Designing a nanobody against a Selenomonas DUF739 protein

The target is a DUF739 domain-containing protein from Selenomonas: MGAQFNYNKLKGRIVEKLGSQTALATQMGISAITLTQKLKGRVAFKNDEILHMSRILDIPSNDIPVYFFCNED

The starting nanobody, numbered sequentially along its chain, is: DVQLVESGGGLVHPGGSLRLSCAASGRTRGIAAMGWFRQAPGKDREFVAAISWSGGDTYYADSVQGRFTISRDNDKNSVYLQMNSLKPEDTAVYYCAAKVLVREDGEPIERLYWGRGTQVTVSS

In silico complex, binder last:
Amino acid sequence: MGAQFNYNKLKGRIVEKLGSQTALATQMGISAITLTQKLKGRVAFKNDEILHMSRILDIPSNDIPVYFFCNED
Amino acid sequence: DVQLVESGGGLVHPGGSLRLSCAASGRTRGIAAMGWFRQAPGKDREFVAAISWSGGDTYYADSVQGRFTISRDNDKNSVYLQMNSLKPEDTAVYYCAAKVLVREDGEPIERLYWGRGTQVTVSS
């Protein structure tokens, strides 16, 4: 009954702020493959990764749920 | 599948308090986060609060910051929303949500599950 979760808004923010997902992976210290799997919903983001990404992407804490917990269709 | 059941809604006067509960059942092993959304008549559903399942980090919409507190009980697969200093603007159906990592055909995928909702009415 659940809908597949997607990170489309987060992907847009990544491109806006950094130009590529590879640039984000480098700043987070993870492989580009790992980040791609997380952005596909195949691997969950850890709590510290969410906070770290939010700082890199200039996402205020009150906007974090828009990127990581809301499912925009 | 995961089922979410909300309880604790009701009618309360402005300034009052309510405590919402949400229990998850079924295939709950992959829960990554749980939270609350609300929808008032004629409006879009909006985010209220969320808590990460490992680590317990909490997130709140600006409109409820300082008045609402989200908490969890991992042993009961439950999340709670303590709502204080309620205002008429808080009137809405409150929905529990869970983001769960599940396996489909051997592949993990995140899915978002919703409860049926519980009505909260703040009125004189």
């Amino acid at each position: 009954m659940g809908a597949q979760f997607n990170y489309n808004k987060l992907k847009g923010r990544i491109v806006e702020k950094l130009g590529s997902q590879t640039a984000l992976a480098t700043q987070m210290g993870i492989s580009a493959i790992t980040l791609t799997q997380k952005l596909k919903g195949r691997v969950a983001f850890k709590n510290d990764e969410i906070l770290h990404m939010s700082r890199i992407l200039d996402i205020p804490s009150n906007d974090i749920p828009v990127y990581f917990f809301c499912n925009e269709d | 599948d995961v089922q979410l059941v909300e309880s604790g809604g009701g009618l309360v006067h402005p300034g009052g308090s309510l405590r919402l509960s949400c229990a998850a059942s079924g295939r709950t092993r992959g829960i990554a986060a749980m939270g609350w959304f609300r929808q008032a008549p004629g409006k879009d559903r909006e985010f209220v609060a969320a808590i990460s399942w490992s680590g317990g980090d909490t997130y709140y919409a600006d409109s409820v910051q300082g008045r609402f507190t989200i908490s969890r009980d991992n042993d009961k697969n439950s999340v709670y929303l303590q709502m204080n200093s309620l205002k008429p603007e808080d009137t809405a159906v409150y929905y529990c949500a869970a983001k769960v990592l599940v396996r489909e055909d051997g592949e993990p995928i995140e899915r978002l599950y919703w409860g049926r909702g519980t009505q909260v009415t703040v009125s004189s």

All structures and binding effects here are computed estimates that only experiments could confirm.

1. Might the E110V variant be expected to bind more poorly than its parent, the best design so far? Yes, much poorer binding is expected. The binder's Glu110, in CDR3, forms backbone hydrogen bonds with target Phe5 and Gly41 and also hydrogen-bonds to Tyr7. With valine, the model cannot place the nanobody reliably. A short, nonpolar side chain probably cannot replace the link to Tyr7.

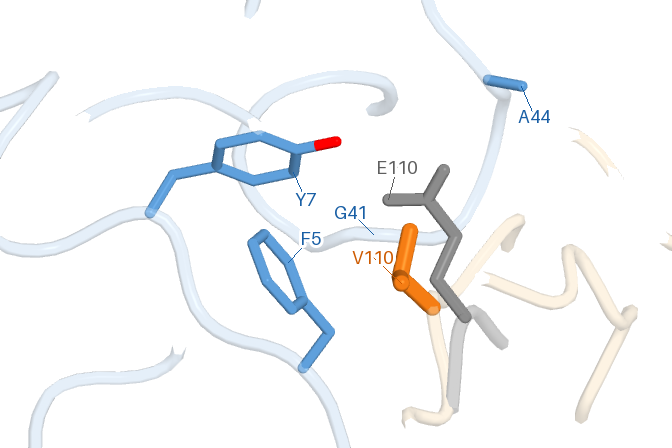
E110V is overlaid on the parent's pose near Phe5, Tyr7 and Gly41, with the old side chain gray, the new one orange and target residues blue. In every panel, a dashed line is a polar contact in that particular model; only those that persist from model to model count as bonds in the text.

2. Would L112A disrupt binding? No, predicted binding looks undisturbed. Alanine keeps this CDR3 position's backbone hydrogen bonds with target Ala3 but loses leucine's contact with Phe5, while binder Glu107 gains a salt bridge to target Arg42. The full leucine side chain seems dispensable here, but with no gain, the parent stays.

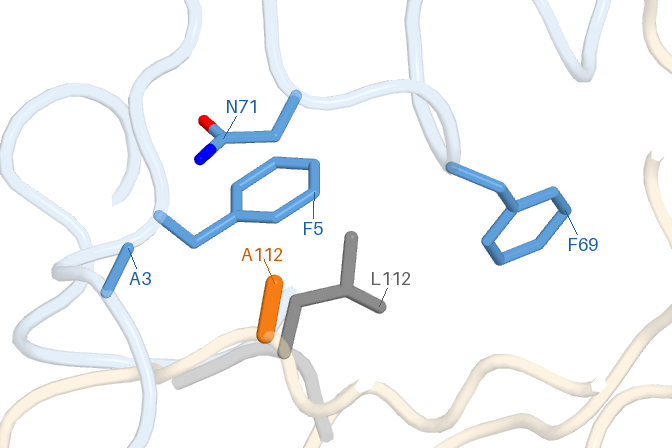
L112A is shown with target Ala3, Phe5, Phe69 and Asn71.

3. Is the variant with E110L and Y113L predicted to bind more strongly? No, it appears to bind far more weakly, and no dependable complex emerges. Leucine cannot reproduce Glu110's side-chain hydrogen bonding, and it also replaces the CDR3 ring that lies against target Met1 and Gly2. Either mutation could contribute, though step 1 makes position 110 a suspect.

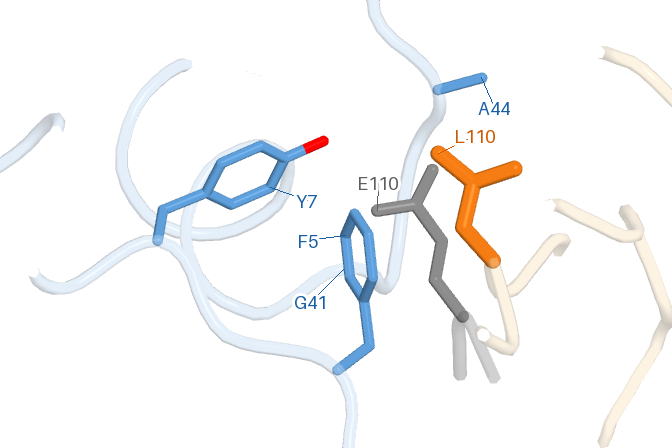
E110L is shown with target Phe5, Tyr7, Gly41 and Ala44.

4. Might Y59E be expected to weaken binding? Yes, severely. The binder's Tyr59, in CDR2, covers a hydrophobic patch of target Ile64, Pro65 and Phe69, and with glutamate the nanobody's position becomes uncertain. Trading an aromatic ring for a charge is probably costly against such a nonpolar surface.

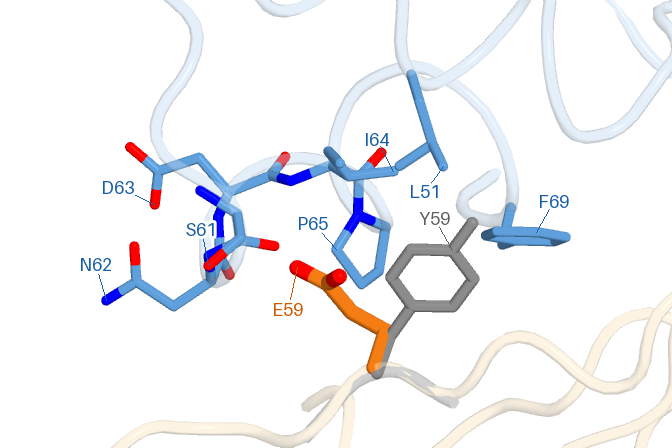
Y59E is overlaid on the parent's pose near target Ile64, Pro65 and Phe69.

5. Would A33S together with E110Y disrupt binding? Yes, predicted binding is weaker, and the model settles on no trustworthy arrangement. Serine puts a hydroxyl where Ala33 of CDR1 meets target Phe69, and tyrosine puts a bulky ring where Glu110 meets Tyr7 and Gly41. Both could be poor fits, but their effects cannot be separated.

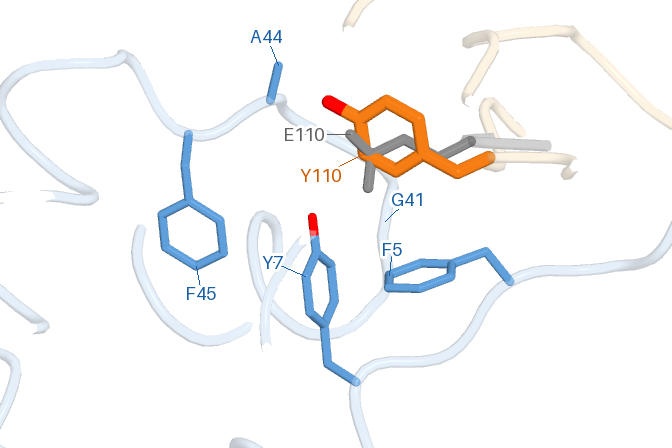
E110Y is shown with target Phe5, Tyr7, Gly41 and Phe45.

6. Is the S54Y variant predicted to bind more strongly? No, it appears comparable. Ser54 in CDR2 only grazes target Asn47, and tyrosine finds no lasting contact. Extra bulk seems to earn nothing at this edge of the interface, and the starting design remains the parent.

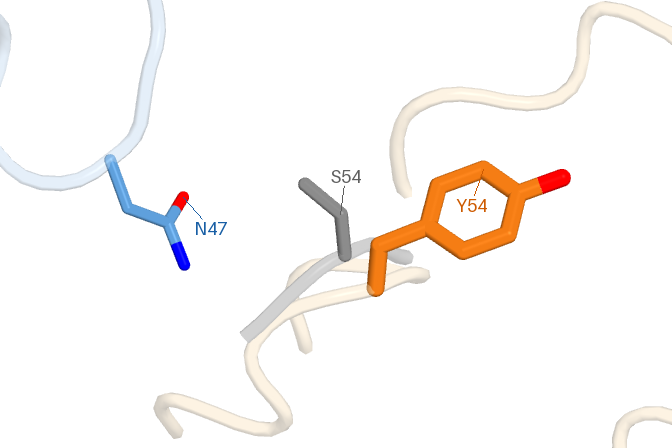
S54Y is shown with target Asn47.

7. Might R29S with L101M be expected to bind more poorly? No, it should bind much better. Position 29 in CDR1 has no stable target contact before or after. In CDR3, Leu101 only brushes target Gly41 and Arg42, whereas methionine settles against Val43 and Ala44. Binder Gln65 also gains a hydrogen bond to target Asn62, and Leu112 reaches Phe69, though Pro108 and Arg111 lose some packing. Methionine's flexible, nonpolar chain is a plausible cause, but neither mutation is tested alone. Both carry forward in the new parent.

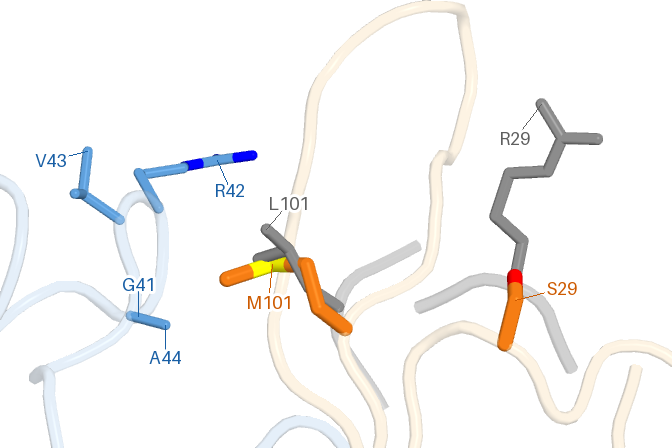
L101M, made with R29S, is shown with target Gly41, Arg42, Val43 and Ala44.

8. Would L112D disrupt binding? Yes, the predicted loss is large, and the nanobody no longer has a convincing placement. In this parent, Leu112 touches target Phe5 and Phe69. Since alanine was tolerated earlier, the trouble is probably less the smaller size than a negative charge beside two aromatic rings.

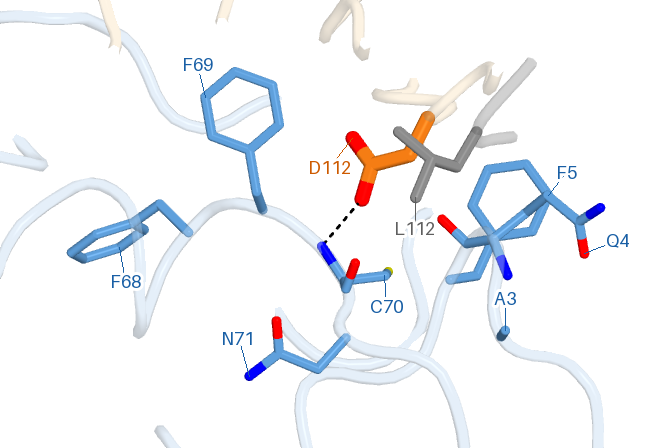
L112D is shown with target Ala3, Phe5, Phe68 and Phe69.

9. Is the variant with M101W and I109H predicted to bind more strongly? No, it appears far weaker, with no reliable bound structure. In the parent, Met101 rests against target Val43 and Ala44, and Ile109, also in CDR3, fits against Gln4, Gly41 and Arg42. Rigid rings may crowd these neighboring sites, although the result does not say which is responsible.

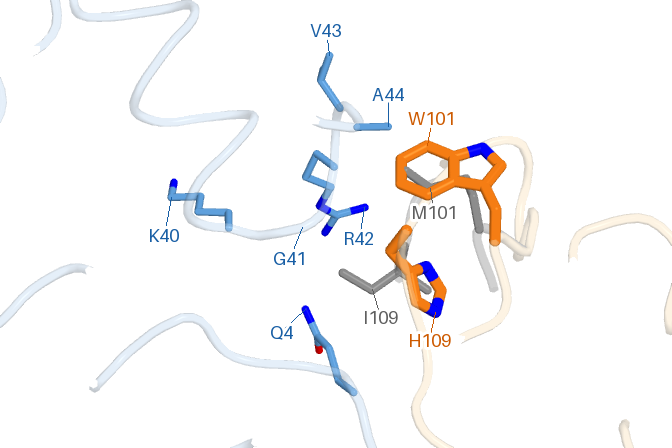
M101W and I109H are shown with target Gln4 and the stretch from Lys40 to Ala44.

10. Might the Y113V variant be expected to bind more poorly? Yes, poorer binding is expected. Tyr113 lies across target Met1 and Gly2, while valine loses Met1 and hardly reaches Gly2. Contacts elsewhere shuffle, with binder Tyr59 gaining target Phe69 as Phe37 and Lys99 lose it. The target's N-terminus seems to suit a broad side chain.

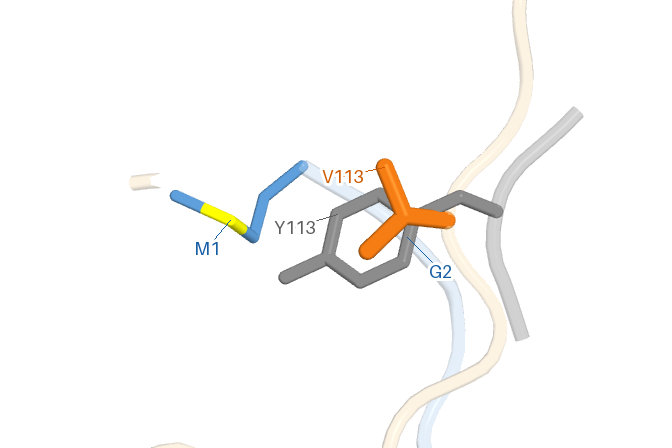
Y113V is shown with target Met1 and Gly2.

11. Would I109N disrupt binding? Yes, the model predicts a steep drop. Asparagine still meets target Gln4 but loses Gly41 and Arg42, and new hydrogen bonds from binder Ser52 and Asp62 do not make up for the change. Isoleucine's nonpolar branches probably fill the space between two target segments better than a polar amide does.

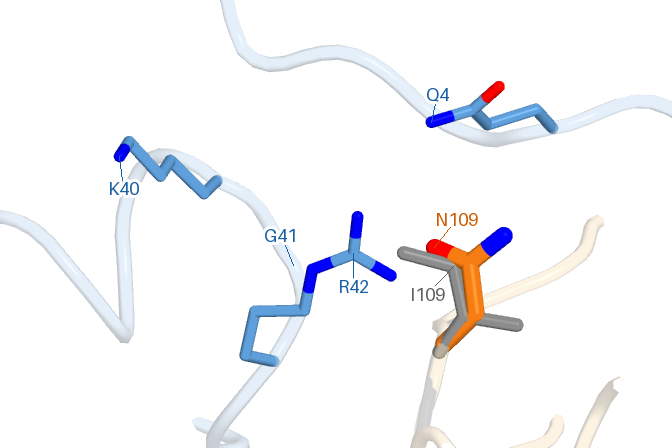
I109N is shown with target Gln4, Lys40, Gly41 and Arg42.

12. Is the L112G variant predicted to bind more strongly? No, it appears to bind more weakly. Glycine keeps the backbone pairing with target Ala3 but gives up Phe5 and Phe69. Binder Phe37 and Ala50 also lose Phe69, though Tyr59 gains it, and Met101 loses Val43. Glycine may loosen the loop in a way alanine does not, although alanine was tried in a different parent.

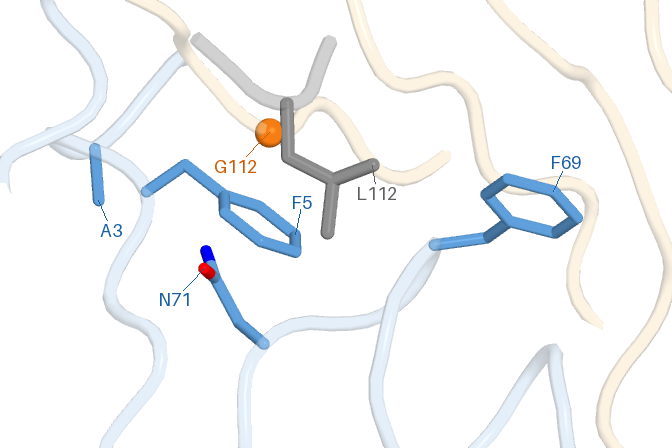
L112G is shown with target Ala3, Phe5, Phe69 and Asn71.

13. Might I109F be expected to weaken binding? Yes, by a wide margin. Phenylalanine retains target Gln4 and Arg42 but, like asparagine, misses Gly41. Hydrophobicity alone is apparently not enough, and the site seems to prefer isoleucine's compact, branched shape to a flat ring.

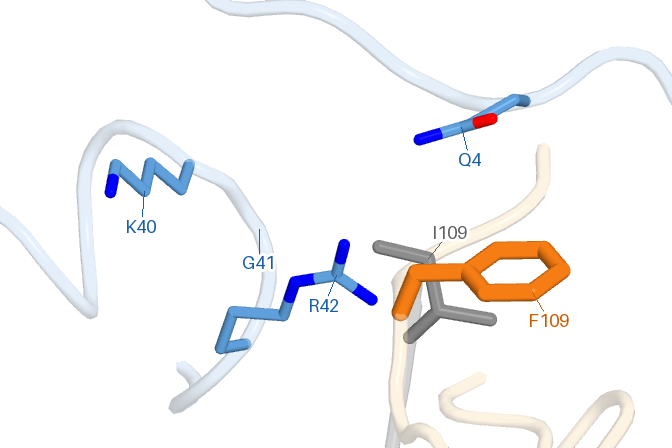
I109F is shown with target Gln4, Lys40, Gly41 and Arg42.

14. Would A50I with Y113A disrupt binding? Yes, predicted binding falls sharply, and the complex cannot be modelled with confidence. Ala50 in CDR2 already touches target Phe69, so isoleucine may not have room. Alanine at 113 removes the ring covering target Met1 and Gly2, a loss that was unfavorable in step 10. The share due to each is unknown.

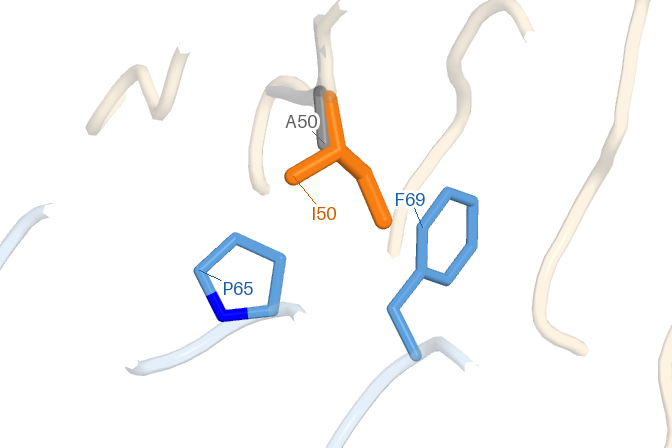
A50I is overlaid on the parent's pose near target Pro65 and Phe69.

15. Is the A32L variant predicted to bind more strongly? Yes, it appears to bind much more strongly. Ala32 in CDR1 makes no persistent target contact, but leucine reaches target Ala44, which binder Met101 also touches. The longer side chain probably extends this nonpolar patch, outweighing the lost hydrogen bond from binder Gln65 to target Asn62. This variant becomes the parent.

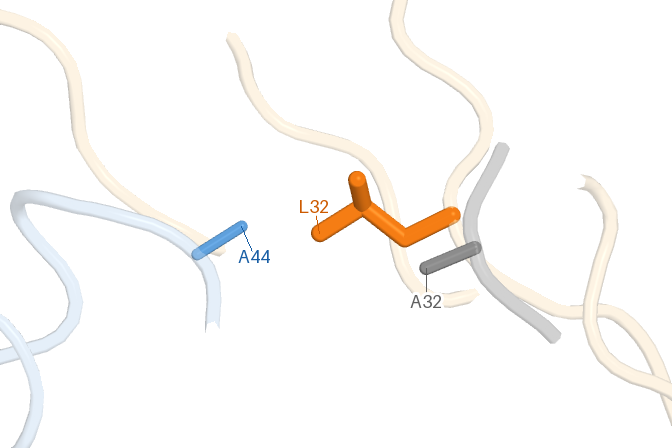
A32L is shown with target Ala44.

16. Might P108I with Y113T be expected to bind more poorly? Yes, far more poorly, and the model finds no secure placement. The backbone of Pro108 hydrogen-bonds to target Arg42, and proline's rigidity may help shape CDR3 for that bond. Threonine again shortens the side chain facing target Met1 and Gly2, so the loss cannot be assigned to P108I alone.

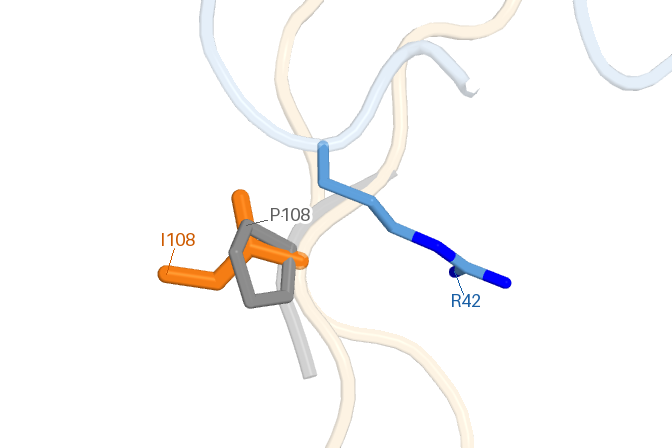
P108I is shown with target Arg42.

17. Would L32Y with L112M disrupt binding? Yes, a large loss is predicted. Tyrosine still touches target Ala44, and methionine keeps Ala3 and Phe5 while losing the contact that this parent's Leu112 has with Asn71. Binder Tyr59 also loses target Pro65. These modest shifts do not explain so large a drop or show which mutation causes it.

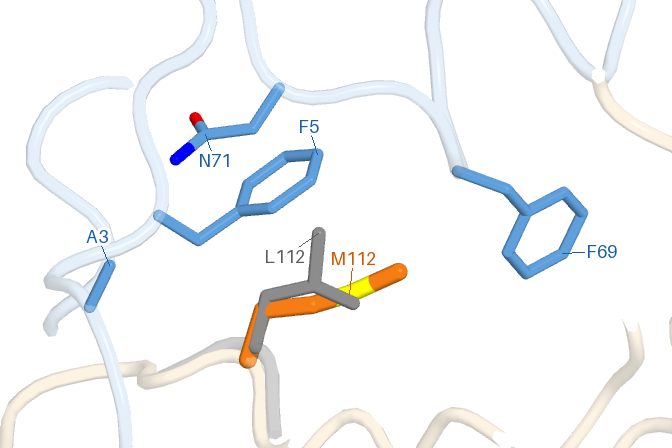
L112M is shown with target Ala3, Phe5, Phe69 and Asn71.

The best design overall comes from step 15 and carries R29S, A32L and L101M. It has a confidently modelled interface and is predicted to bind far better than the starting nanobody.

Its sequence is: DVQLVESGGGLVHPGGSLRLSCAASGRTSGILAMGWFRQAPGKDREFVAAISWSGGDTYYADSVQGRFTISRDNDKNSVYLQMNSLKPEDTAVYYCAAKVMVREDGEPIERLYWGRGTQVTVSS

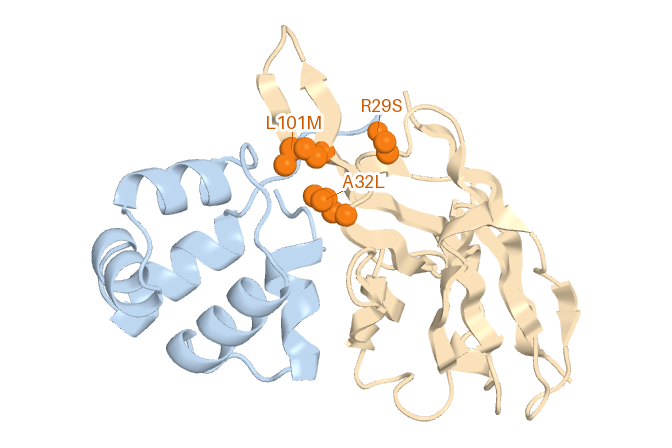
The final complex shows the target in pale blue, the binder in pale orange and the side chains changed by R29S, A32L and L101M as orange spheres.

For this target, the predictions favor a CDR3 that runs along its N-terminal residues and reaches across to Gly41 and Arg42. On the binder, that means branched, nonpolar Ile109, glutamate at 110 to hydrogen-bond with target Tyr7, and a broad ring at 113 over Met1 and Gly2. Position 112 pairs through its backbone and suits leucine, with alanine tolerated in the starting design. Lys99 adds hydrogen bonds to target Tyr7 and the Phe68 backbone, though it was never varied.

The predictions also favor covering two nonpolar patches. Binder Leu32 and Met101, both medium-sized aliphatic side chains, meet the one around target Val43 and Ala44. Aromatic Tyr59, framework Phe37 and Phe47, and small Ala33 and Ala50 meet the one around target Pro65 and Phe69.

The mutations to avoid, by these predictions, are an acid at 59 or 112, glycine at 112, a polar amide or a ring at 109, a nonpolar substitute at 110 and a short side chain at 113. Rings at 32 and 101 and mutations at 33, 50 and 108 fared poorly only in pairs, so the case against them is less certain.